# Recognizing a copper ion binding protein with a nanobody

Gripping a surface of strands and loops means satisfying its backbone hydrogen-bonding groups while covering its nonpolar side chains and accommodating its charges. This site on a copper ion binding protein from Alphaproteobacteria poses all three problems.

Target sequence: MKFSVPDMSCGHCAATIEKAVKTVDASASVACDLETSLVEIGTSVEQKTIMEAINKAGYEGNYIPVWG

Starting nanobody: QVQLQESGGGLVQPGGSLRLSCAASGFDVSKRLMGWFRQAPGKEREFVAASLRVIGFINYADSVKGRFTISTDNAKNTVYLQMNSLNSGDTAVYYCAAAKGYYENRYRAERYKYWGQGTQVTVSS

A model of the two together, with the target as the first chain:
């Protein structure tokens, strides 16, 4: 699943977001791209729960659906 | 502080063209779902176009597809709507908007948290 986190601008921000997601799902894969502010997350947890984790960590998460 | 300001509206003859601009402050337009909506008198706000630049996503309402083009100038933090082959059905106040949260229903105005004040486009013979 993919999120835009526009206020994720540094490696510390990305590490905080990764930690927050792995607190919800320790087996999740998390890939942050600081250039695009995109976060790709591999998890079976619902996007709502992941969004809440990002928001609780202090960041604006925006869920990007698969448009097709 | 998020702000959106539209410009470029005006009076145009049928078949003519206009380019609308939406200058944004407080966020990077390329990293957020941006939309154009329009509202004619007595009608509800209608989806026109949306883009999410960082993933290359662009979508248009069927009524404008092939005539309108949404684009972005990242250096100016500005979104454009190029409108060609205008007809009287395009007369409306055009609004720029930025979404927050869940992007699934990009054609619904309720997805858009931040709005400009609008610019009037009038197509008359």
């Amino acid at each position: 699943m993919k999120f835009s986190v526009p206020d994720m601008s540094c490696g510390h921000c990305a590490a905080t977001i990764e930690k927050a997601v792995k607190t919800v799902d320790a087996s999740a894969s998390v890939a942050c791209d600081l250039e695009t502010s995109l976060v790709e997350i591999g998890t079976s947890v619902e996007q709502k729960t992941i969004m809440e984790a990002i928001n609780k960590a202090g960041y604006e998460g925006n869920y990007i659906p698969v448009w097709g | 502080q998020v702000q959106l300001q539209e410009s470029g509206g005006g009076l145009v003859q049928p078949g003519g063209s206009l380019r609308l601009s939406c200058a944004a402050s407080g966020f990077d337009v390329s990293k957020r779902l941006m939309g154009w909506f329009r509202q004619a008198p007595g009608k509800e706000r209608e989806f026109v176009a949306a883009s999410l630049r960082v993933i290359g996503f662009i979508n248009y309402a069927d009524s404008v597809k092939g005539r309108f083009t949404i684009s972005t100038d990242n250096a100016k933090n500005t979104v454009y709507l190029q409108m060609n082959s205008l007809n009287s059905g395009d007369t409306a106040v055009y609004y720029c908007a930025a979404a927050k949260g869940y992007y699934e229903n990009r054609y619904r105005a309720e997805r858009y948290k931040y709005w400009g004040q609008g610019t009037q486009v009038t197509v008359s013979s």

Numbering runs sequentially along each chain, not by an antibody scheme. All structures, and all judgments of stronger or weaker binding, are computed rather than measured.

In the starting design, CDR1 makes polar contacts with target S4, S37 and E60. CDR2 covers target T36, L38, I64 and W67, while CDR3 follows the target loop from E60 to W67.

## F57I

Binder F57, in CDR2, rests against target W67. As a result of F57I, much predicted affinity is lost. Isoleucine finds no steady partner, and binder L52, I55 and Y103 also lose W67, although I55 gains target I64. The phenyl ring may help organize this cluster.

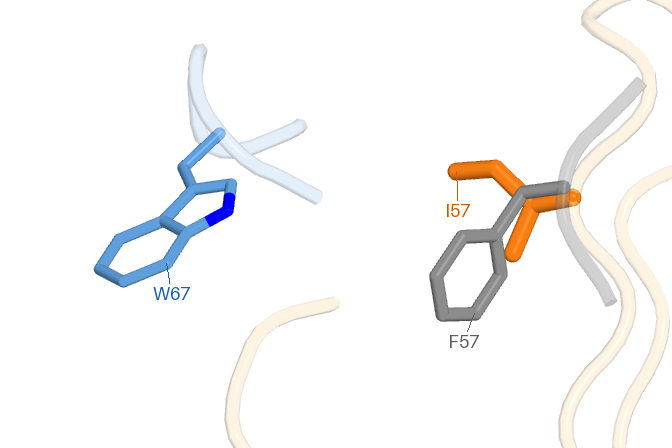
F57I beside target W67, with the old side chain gray, the new one orange and target residues blue. Here and below, any dashes link polar atoms that lie close in one sampled model; the text follows the consensus of the predictions, so the two can differ.

## G101Q

Binder G101, in CDR3, hydrogen-bonds through its backbone to target N62 and the backbone of target Y63. The G101Q mutant's predicted affinity sinks far below that of the best design so far. No reliable binding arrangement emerges, perhaps because the closely paired backbones leave no room for glutamine.

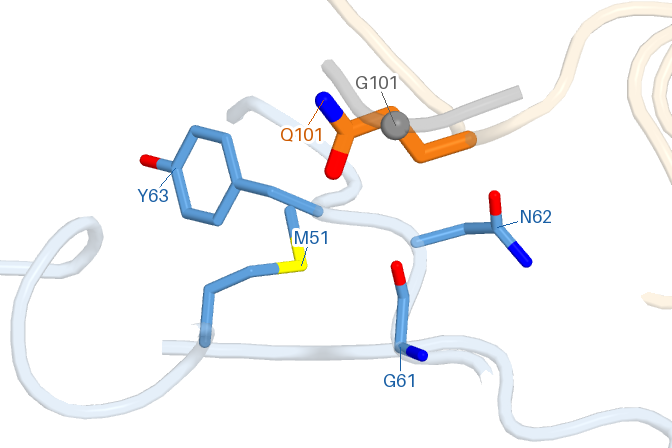
G101Q overlaid on the earlier pose, near target M51, G61, N62 and Y63.

## R106T

Binder R106, in CDR3, lies against target W67. In terms of predicted binding, R106T is an improvement, and it is carried forward. Threonine touches the same tryptophan, so the contacts do not explain the gain. A shorter side chain may simply cost less to immobilize.

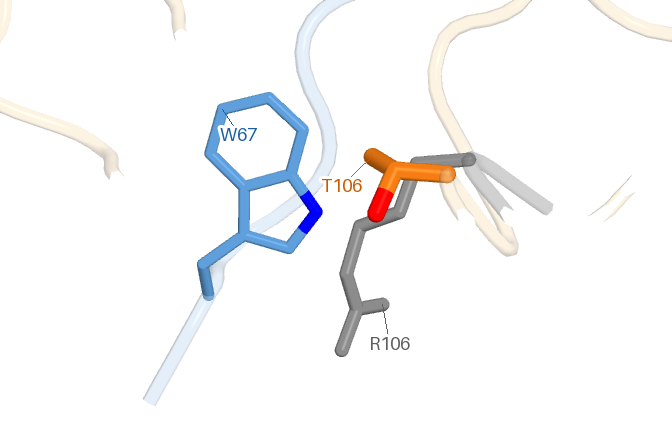
R106T beside target W67.

## F57W and Y103N

Binder F57 and Y103 share target W67. Y103, in CDR3, also touches target N62 and I64 and pairs backbones with target Y63. The prediction for F57W with Y103N is severe impairment. The complex becomes uncertain: lost aromatic packing at 103, added bulk at 57, or both could be responsible.

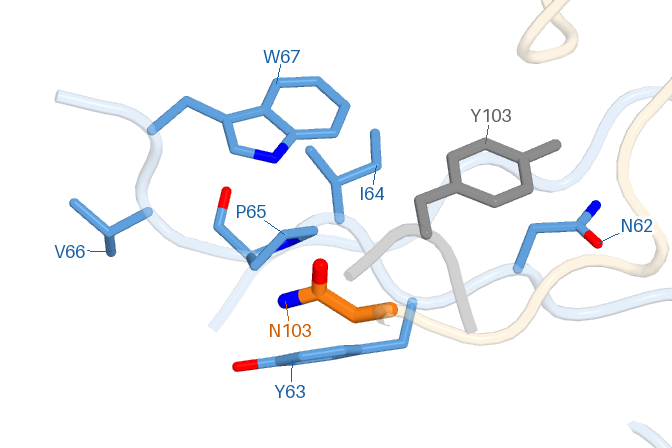
Y103N overlaid on the earlier pose, along target N62 through W67.

## R32N and K100Y

Binder R32, in CDR1, forms a salt bridge with target E60, which K100 of CDR3 also touches. The computed effect of R32N with K100Y is a large reduction in binding. The mutant cannot be placed with confidence. Removing both positive charges plausibly leaves the carboxylate poorly compensated, though neither change is isolated here.

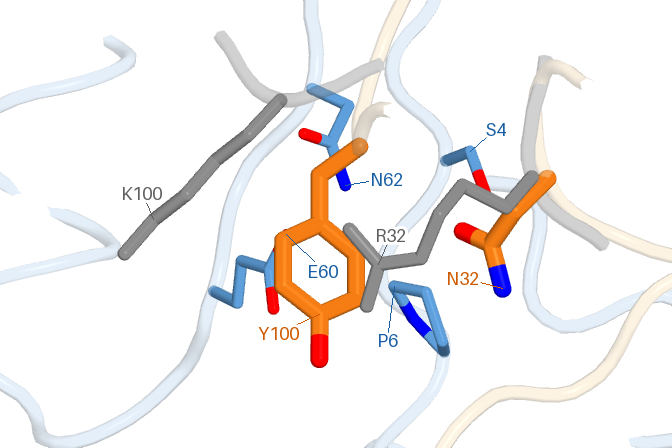
R32N and K100Y overlaid on the earlier pose, near target S4, P6, E60 and N62.

## F57W and Y102D

Binder F57 meets target W67, while Y102 of CDR3 covers target M51 and Y63. As a result of F57W and Y102D, predicted affinity is lost. W57 keeps its partner, but D102 only grazes target Q47 and Y63. A short, charged group seems a poor cover for this patch, although F57W may contribute.

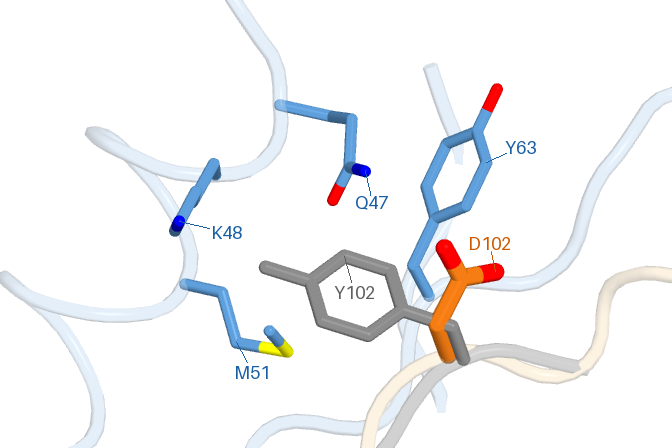
Y102D near target Q47, K48, M51 and Y63.

## Y102K

Binder Y102, which spans target M51 and Y63, now changes alone. The Y102K mutant's affinity is expected to fall far below that of the best design so far. Lysine retains M51 but loses Y63. Its thin chain probably cannot replace a ring, and its charge may be unwelcome near target K48.

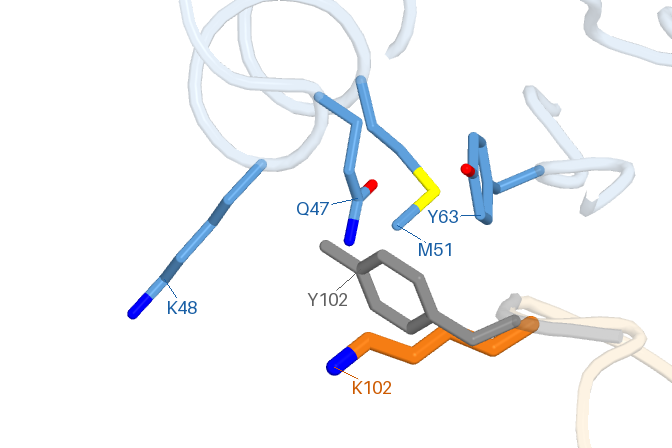
Y102K near target Q47, K48, M51 and Y63.

## R32N and Y102F

Binder R32 pairs with target E60, and binder Y102 lies on target M51 and Y63. In terms of modelled binding, R32N with Y102F is a long step backward. No dependable pose results. Because phenylalanine preserves the ring, the missing salt bridge is the likelier cause, but the lost hydroxyl could also matter.

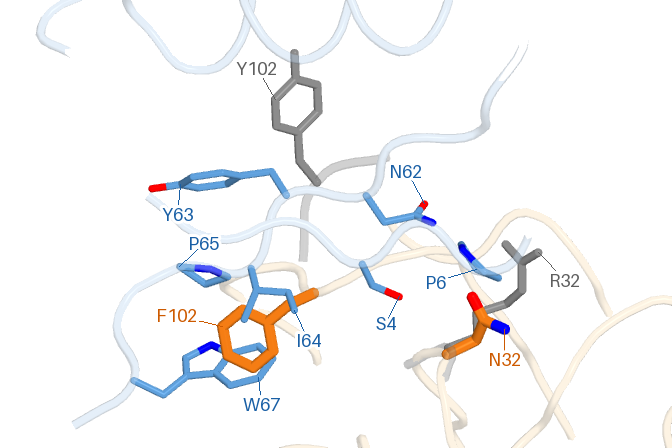
R32N and Y102F overlaid on the earlier pose, with target residues including S4, P6, N62 and Y63.

## F57A

This change removes the ring that binder F57 sets against target W67. The prediction for F57A is impaired binding. Alanine still touches W67, but binder L52 loses that residue and binder I55 loses target L38. The setback is milder than with isoleucine, suggesting that shape matters here as well as nonpolar bulk.

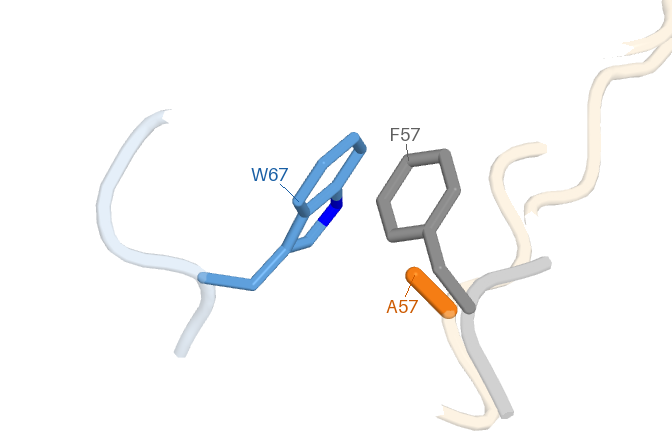
F57A beside target W67.

## R32Q

Binder R32, the salt-bridge partner of target E60, becomes a neutral amide. The predicted effect of R32Q on binding is a large reduction. The mutant's placement is unresolved. Glutamine can still donate hydrogen bonds, so this single change suggests a need for arginine's charge or reach.

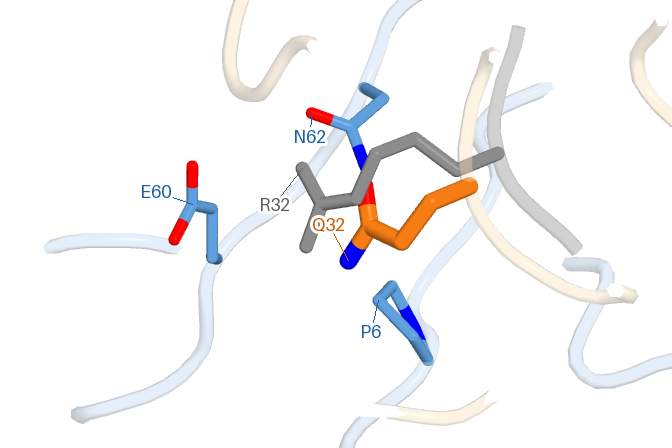
R32Q near target P6, E60 and N62.

## F57H and A99V

Binder F57 contacts target W67, whereas A99 of CDR3 only brushes target N62. As a result of F57H and A99V, computed affinity is lost. H57 keeps W67 and V99 remains marginal; binder L33 gains contact with W67 as binder T106 loses it. The more polar ring may suit the cluster less well, but the two effects cannot be separated.

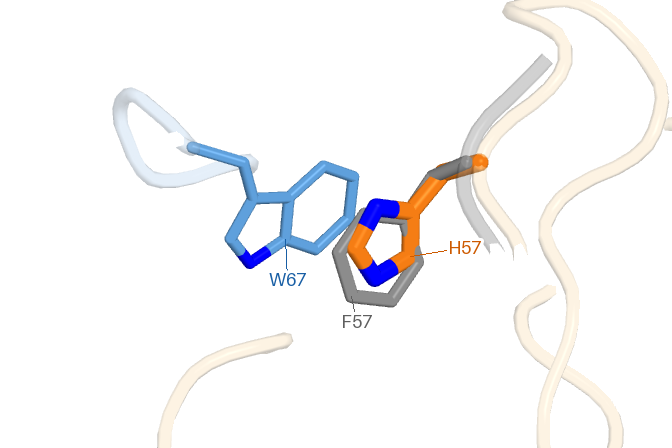
F57H beside target W67.

## V54A and E104F

Binder V54, in CDR2, sits against target T36 and L38, and E104, in CDR3, against target Y63 and P65. With V54A and E104F, predicted affinity drops far below that of the best design so far. No trustworthy complex is obtained. Alanine may leave a gap, or phenylalanine may crowd the target loop.

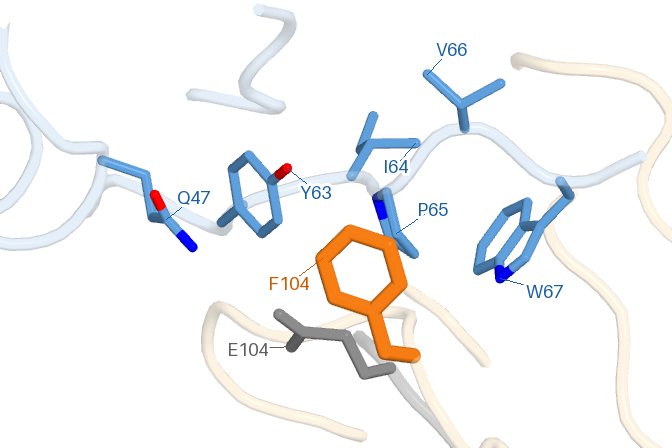
E104F overlaid on the earlier pose, near target Q47 and Y63 through W67.

## G101S

This change adds a small side chain where binder G101 bonds to target N62 and Y63. In terms of predicted binding, G101S is a step backward. The hydrogen bonds survive, so the contacts offer no explanation. Even serine may crowd the site or strain a backbone shape that glycine adopts easily.

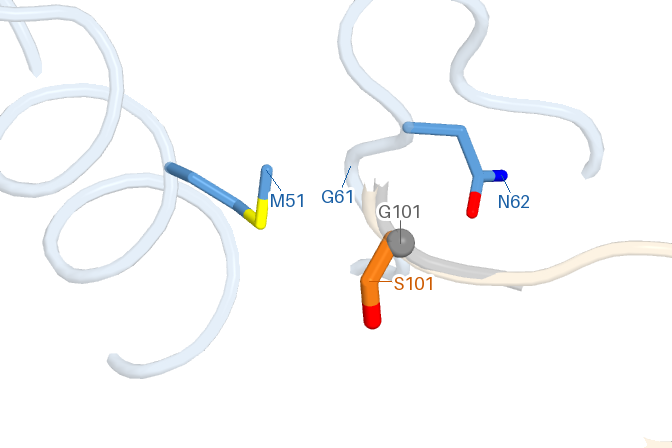
G101S near target M51, G61 and N62.

## G101D and Y103F

Binder G101 and Y103 both bond to the backbone of target Y63, and Y103 also meets target N62, I64 and W67. The prediction for G101D with Y103F is severe impairment. The binding geometry is uncertain. Earlier changes at 101 make aspartate the likelier cause, but Y103F is not tested alone.

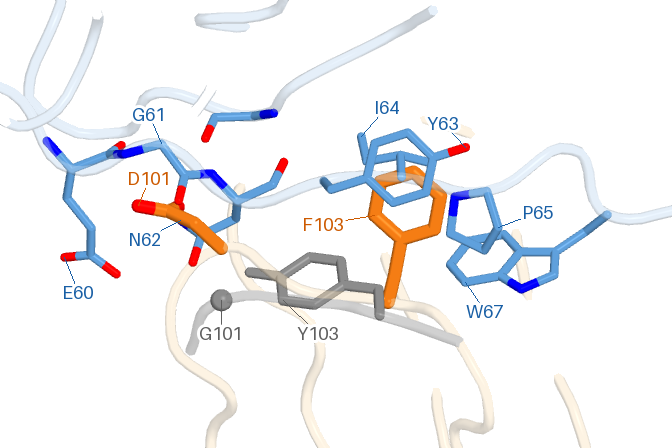
G101D and Y103F overlaid on the earlier pose, with target residues including E60, N62, Y63 and W67.

## G101V

Binder G101, held against target N62 and Y63, receives a branched nonpolar side chain. The modelled effect of G101V on binding is a large reduction. No convincing pose is found. Valine and glutamine both fare worse than serine, which points to size more than polarity.

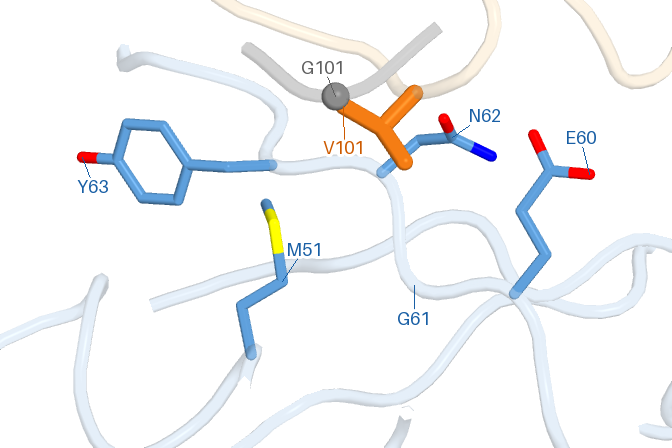
G101V overlaid on the earlier pose, near target M51 and E60 through Y63.

## I55V and Y102W

Binder I55, in CDR2, touches target L38 and W67, and binder Y102 touches target M51 and Y63. As a result of I55V and Y102W, predicted affinity is gained, and both changes are kept. V55 has the same partners, while W102 retains M51 and Y63 and reaches target Q47 and K48 on the helix. The broader indole plausibly explains the gain, although I55V may share the credit.

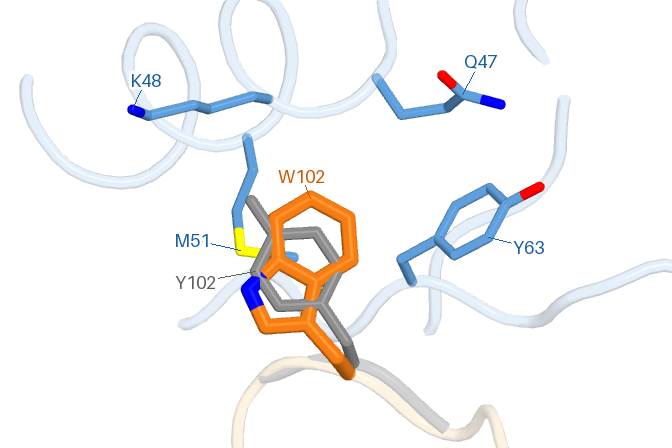
Y102W near target Q47, K48, M51 and Y63.

## R106T, I55V and Y102W together

The best design overall carries these three changes. It has a confidently modelled interface and is predicted to bind far better than the starting nanobody.

Final sequence: QVQLQESGGGLVQPGGSLRLSCAASGFDVSKRLMGWFRQAPGKEREFVAASLRVVGFINYADSVKGRFTISTDNAKNTVYLQMNSLNSGDTAVYYCAAAKGWYENTYRAERYKYWGQGTQVTVSS

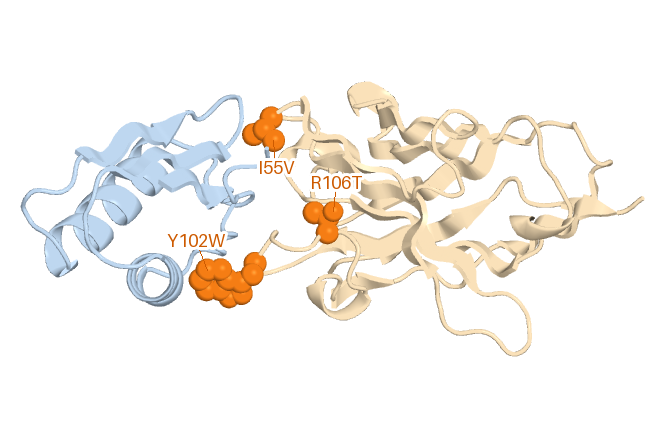
The whole final complex, with the target pale blue, the binder pale orange and the side chains from I55V, Y102W and R106T as orange spheres.

## What the target asks of a binder

The predictions favor close backbone pairing between CDR3 and target Y63, with glycine at binder position 101. Beside it, they favor a broad aromatic at 102 to cover target M51 and Y63 and reach along the helix. Arginine at binder position 32 supplies the salt bridge to target E60.

Around target W67, the favored binder keeps L52, F57 and Y103, while compact valine and threonine serve at 55 and 106. It also retains V54, K100 and E104, although these, like Y103, are tested only in paired changes, and L52 is never varied. The predictions argue against adding a side chain at 101, placing a charge at 102, neutralizing 32 or removing the ring at 57.